Target, thioredoxin from Porphyromonas: MAFEFTDANFDEHLKSGKAMVVDLWAQWCGPCRMVSPMIDEFAKQYDAEQVLIGKMDVDANTEIPTRYGVISIPTILFIKDGEVVERKVGAQPKDKLKEAIDALISK

Starting nanobody, numbered sequentially along the chain: QVQLVESGGGLVQAGGSLRLSCAASGFTSSNLVVYWYRQAPGKEREWVAAIDTISGITRYADSVKGRFTISRDNAKNTVYLQMNSLKPEDTAVYYCNVVELPDDVDAYNYWGQGTQVTVSA

All structures and binding effects described here are computed predictions, not laboratory measurements.

## Trial 1: V33N/V99Y

Variant V33N/V99Y is predicted to lower affinity. In the parent sequence, V33 in CDR1 and V99 in CDR3 both rest against target G69. The variant has no reliable pose. A polar amide or a bulky ring may fit this glycine poorly, but the pair does not separate their effects. Neither swap is kept.

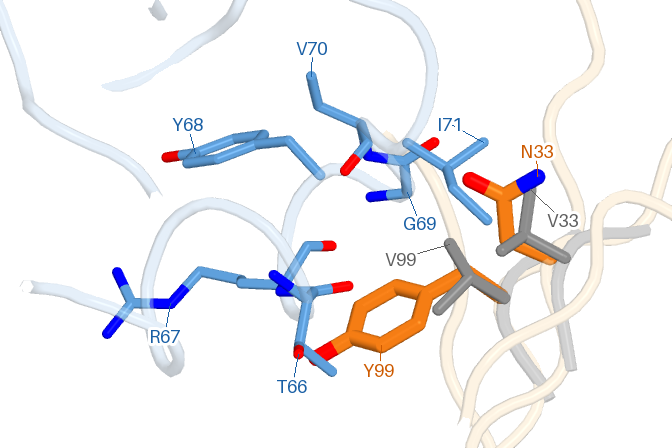
V33N/V99Y overlaid on the parent pose near target T66 to I71, with old side chains gray, new ones orange and target residues blue. Throughout, dashed lines are the polar contacts of just the one model drawn; the description keeps to bonds found in a majority of the models.

## Trial 2: D52E

Following D52E, the target is expected to be bound far more weakly. D52 in CDR2 lies against target I71, and the glutamate variant cannot be placed confidently. The charge is unchanged, which suggests that the extra length is the problem. D52 stays.

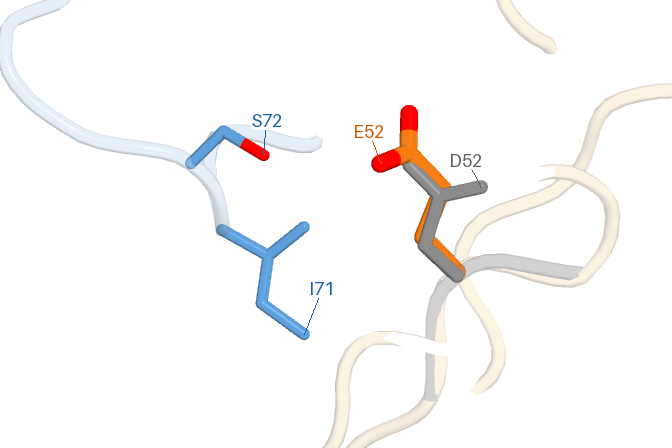
D52E overlaid on the parent pose beside target I71 and S72.

## Trial 3: D106I

With D106I, the modelled grip on the target is much worse. D106 in CDR3 has no steady target contact, and the variant has no dependable pose, so contacts do not explain the loss. The swap is dropped.

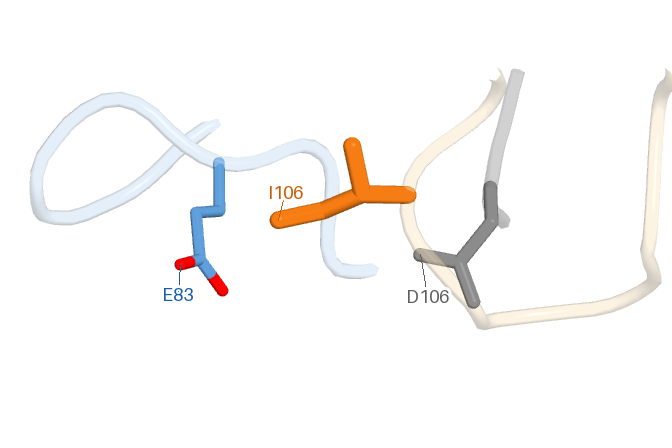
D106I overlaid on the parent pose near target E83.

## Trial 4: L101I/V105G

Note on L101I/V105G: predicted binding falls sharply. In the parent's CDR3, L101 only grazes target Y68, G69 and R87, while V105 sits on the target strand at V84, V85 and E86. The variant's placement is uncertain. Glycine removes that side chain and may loosen the loop, though neither swap is isolated here. Both are discarded.

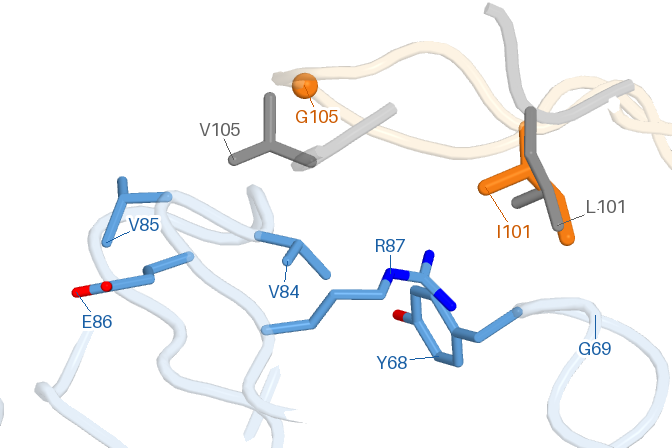
L101I/V105G overlaid on the parent pose with target Y68, G69 and V84 to R87.

## Trial 5: I57M

Variant I57M is computed to be strongly affinity-lowering. I57 in CDR2 makes a hydrophobic contact with target I71, and methionine yields no trustworthy pose. A compact, branched side chain may suit this spot better than a long, flexible one. I57 stays.

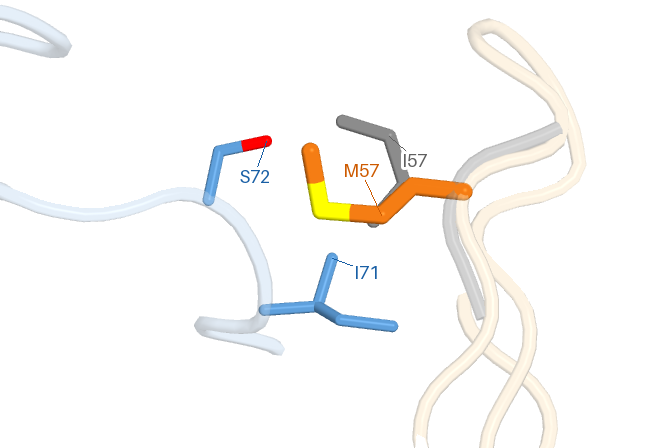
I57M overlaid on the parent pose beside target I71 and S72.

## Trial 6: V99Y

Following V99Y, the target is predicted to be bound less well than by the parent sequence. As in trial 1, no clear pose emerges, so this swap is harmful even without V33N. Target G69 has no side chain and lets the binder's valine approach closely, probably leaving too little room for a ring. V99 stays.

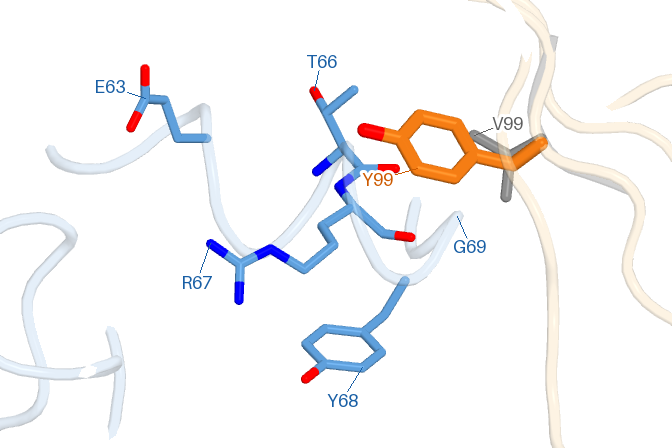
V99Y overlaid on the parent pose near target E63 and T66 to G69.

## Trial 7: D104N/D106T

With D104N/D106T, the binder is predicted to grip the target better. In CDR3, N104 keeps the backbone hydrogen bond that D104 makes to target R87, and T106 brushes target V84, where D106 has no steady contact. Binder V105 gains its own backbone hydrogen bond to R87.

Removing two negative charges may help the loop settle against a strand that carries the target's acidic E86, although neither swap can be credited alone. Both enter the parent sequence.

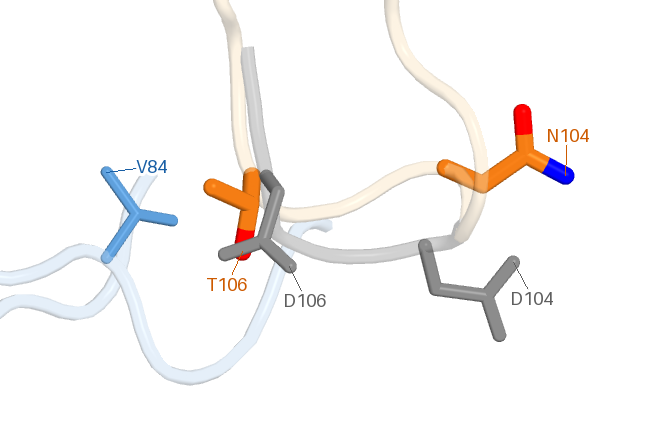
D104N/D106T shown with target V84.

## Trial 8: I57P/A107L

Note on I57P/A107L: computed binding drops steeply. The parent has I57 of CDR2 against target I71 and A107 of CDR3 against target Y68, while the variant finds no convincing pose. Proline could distort CDR2, or leucine could crowd the tyrosine. Neither is carried forward.

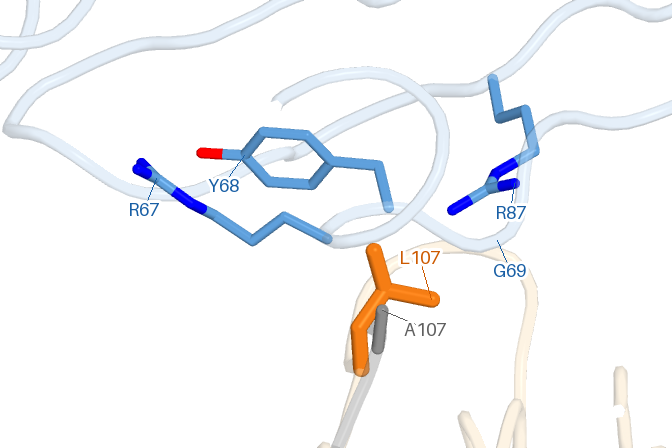
A107L overlaid on the parent pose near target R67, Y68, G69 and R87.

## Trial 9: V105Y

Variant V105Y is predicted to reduce affinity greatly. Binder V105 nestles against target V84 and V85 while its backbone bonds to target R87. The tyrosine variant has no reliable placement, perhaps because the ring holds the loop too far from the strand for that bond to form. V105 stays.

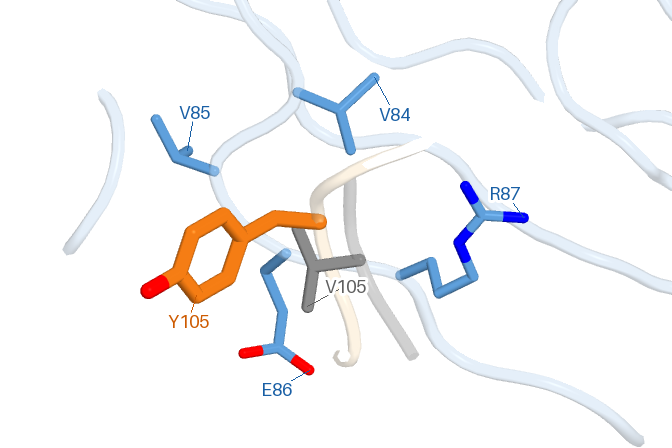
V105Y shown with target V84 to R87.

## Trial 10: A107G

Following A107G, the target is expected to be held far less tightly. The methyl group of binder A107 meets target Y68, and without it the pose is uncertain. Both the loss of this small hydrophobic contact and a more flexible CDR3 are plausible causes. A107 stays.

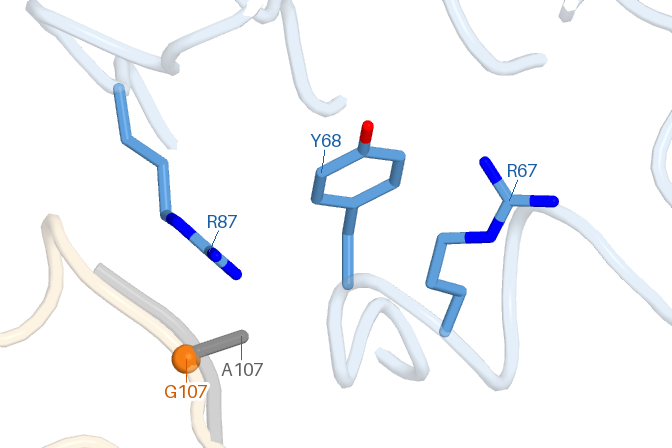
A107G overlaid on the parent pose near target R67, Y68 and R87.

## Trial 11: Y35T

With Y35T, the modelled grip improves. Y35, at the end of CDR1, hydrogen-bonds to the backbone of target P65 and touches target T66 and G69. Threonine keeps only the T66 contact. Elsewhere, framework Y37 gains packing against target E63, and N109 in CDR3 loses its packing against target R67.

A gain despite a lost hydrogen bond suggests that the smaller side chain lets the target helix seat more comfortably. T35 joins the parent sequence.

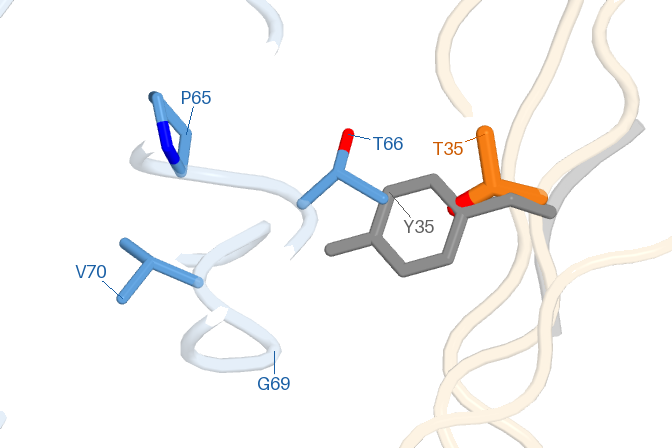
Y35T shown with target P65, T66, G69 and V70.

## Trial 12: N97L

Note on N97L: predicted binding goes up. N97, at the base of CDR3, presses against target T66, whereas leucine makes only glancing contact. The hydrogen bond to T66 passes from framework Y37 to framework W47. Leucine may be easier to bury here than an amide, but the contacts alone do not account for the gain. L97 is carried forward.

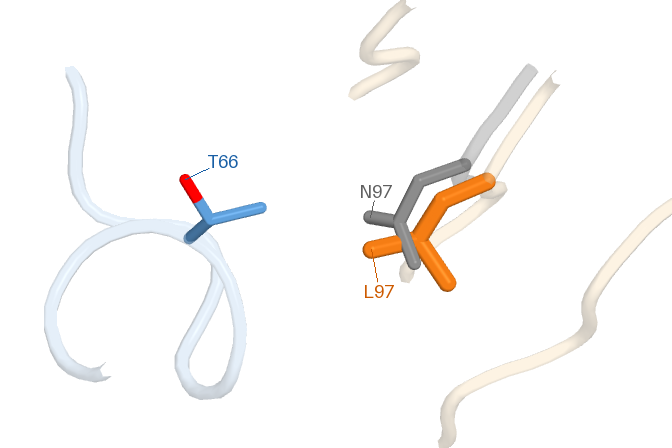
N97L shown with target T66.

## Trial 13: L101I

Variant L101I is predicted to leave affinity about the same. Binder L101 lightly touches target Y68, G69 and R87. Isoleucine sits more firmly on G69 and R87, while binder V105 loses contact with target E86, and the two changes may cancel. This points to V105G as the likelier cause in trial 4, though the parent has since changed. L101 stays.

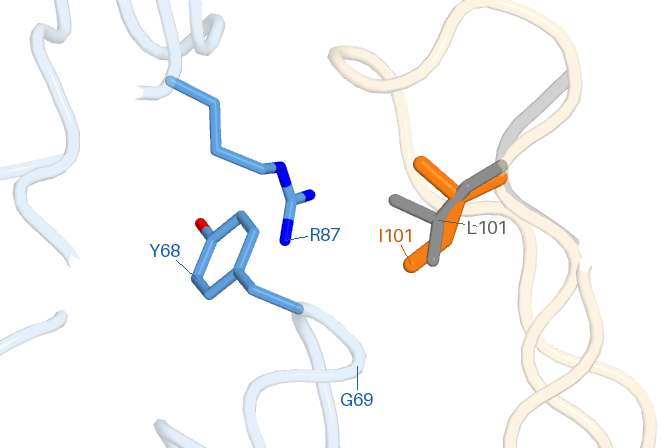
L101I shown with target Y68, G69 and R87.

## Trial 14: D52E

Following D52E in the current parent sequence, the target is predicted to be bound far worse. This time the variant has a pose, and binder E52 touches target I71 just as aspartate does. The contacts do not explain the loss, but the agreement with trial 2 suggests that the longer acid fits poorly. D52 stays.

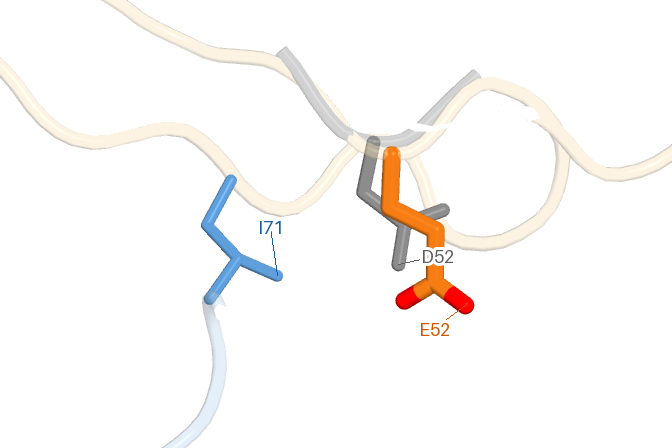
D52E shown with target I71.

## Trial 15: V33N

With V33N alone, the computed grip is much weaker. Asparagine keeps the binder's contact with target G69, adds a hydrogen bond to that residue's backbone and reaches target I71. The extra contacts bring no benefit, possibly because burying an amide costs more in lost hydration than one bond repays. V33 stays.

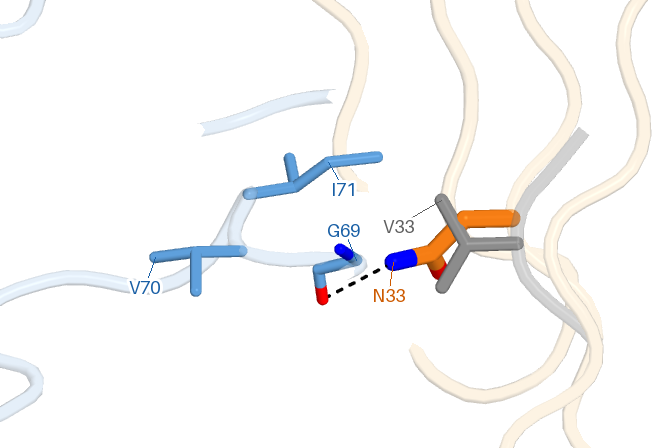
V33N shown with target G69, V70 and I71.

## Trial 16: T35Y

Note on T35Y: modelled binding goes down a long way. The restored tyrosine touches target T66, as threonine does, but does not recover its bond to target P65. The hydrogen bond to T66 moves from binder W47 back to Y37, and binder V105 loses target E86. As in trial 11, the ring appears to disturb the wider fit. T35 stays.

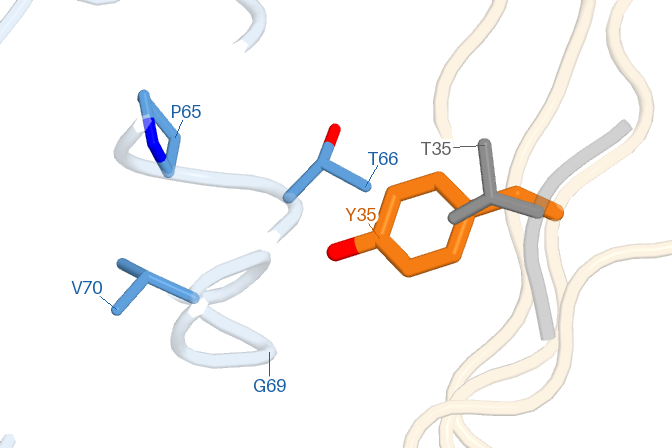
T35Y shown with target P65, T66, G69 and V70.

## Trial 17: V99P

Variant V99P is computed to weaken affinity severely. Binder V99 rests on target G69, and proline leaves no credible pose. Proline is close to valine in size but restricts the backbone and lacks an amide hydrogen, so it may misshape the start of CDR3. V99 stays.

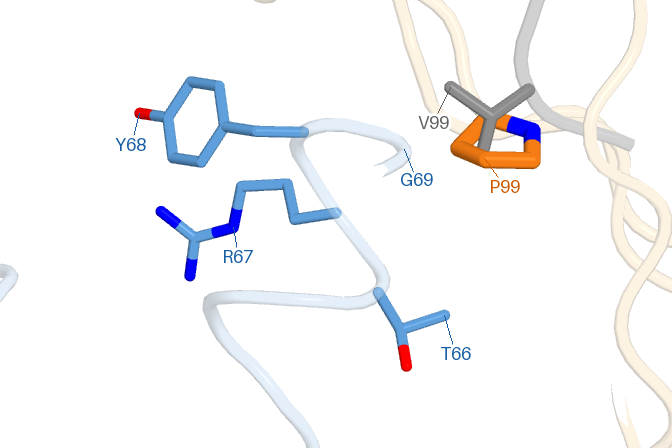
V99P overlaid on the parent pose near target T66 to G69.

## Trial 18: T106I/A107L

Following T106I/A107L, the target is expected to be bound far less well. Binder L107 still meets target Y68, but I106 loses threonine's light touch on target V84. The backbone hydrogen bonds from binder N104 and V105 to target R87 both disappear.

The added bulk probably shifts CDR3 along or away from the strand. Isoleucine at 106 also fares badly in trial 3, and leucine at 107 is part of trial 8, so either could be responsible. Neither is kept.

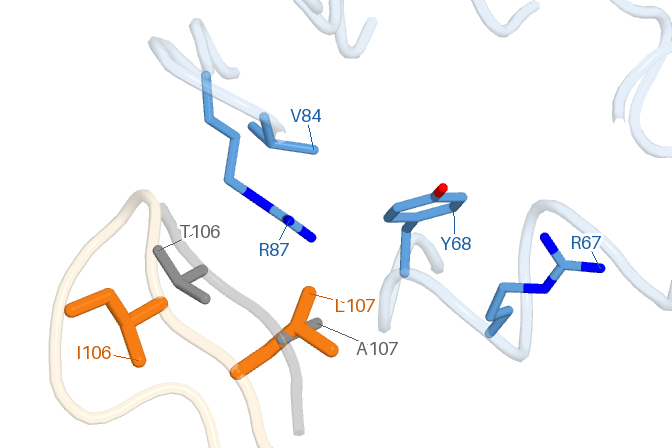
T106I/A107L shown with target R67, Y68, V84 and R87.

## Final design

The best design carries Y35T/N97L/D104N/D106T. It is predicted to bind far better than the starting nanobody, and its modelled interface is confident.

Final sequence: QVQLVESGGGLVQAGGSLRLSCAASGFTSSNLVVTWYRQAPGKEREWVAAIDTISGITRYADSVKGRFTISRDNAKNTVYLQMNSLKPEDTAVYYCLVVELPDNVTAYNYWGQGTQVTVSA

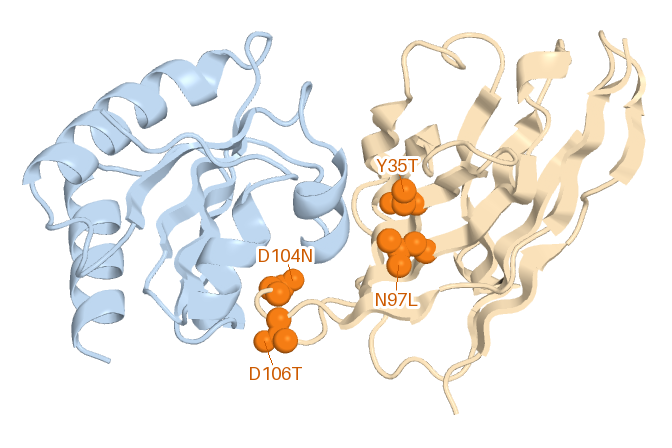
The final complex, with the target pale blue, the binder pale orange and side chains that differ from the start as orange spheres.

## What the target wants

At the target helix, the predictions favor threonine over tyrosine at binder position 35 and leucine over asparagine at 97. Framework Y37 and W47 lie against target T66 and T62, respectively, with W47 also hydrogen-bonding to T66. Binder N109 bonds to the backbone of target R67. These three binder residues are never varied.

At target G69, the predictions favor compact valines at binder positions 33 and 99. Around target I71, they favor the short D52 and branched I57, alongside the untested binder R59, which forms a salt bridge with target D59.

Along the target strand from V84 to R87, they favor a CDR3 with neutral N104 and T106, taken as a pair, and with the backbones of N104 and V105 bonded to R87. Valine at 105 and alanine at 107, against target Y68, appear to be the right size, while position 101 accepts leucine or isoleucine.

The predictions disfavor tyrosine at 35, 99 and 105, longer side chains at 52 and 57, asparagine at 33, proline at 99, isoleucine at 106 and glycine at 107. Overall, close fit appears to count for more on this surface than an added contact or hydrogen bond.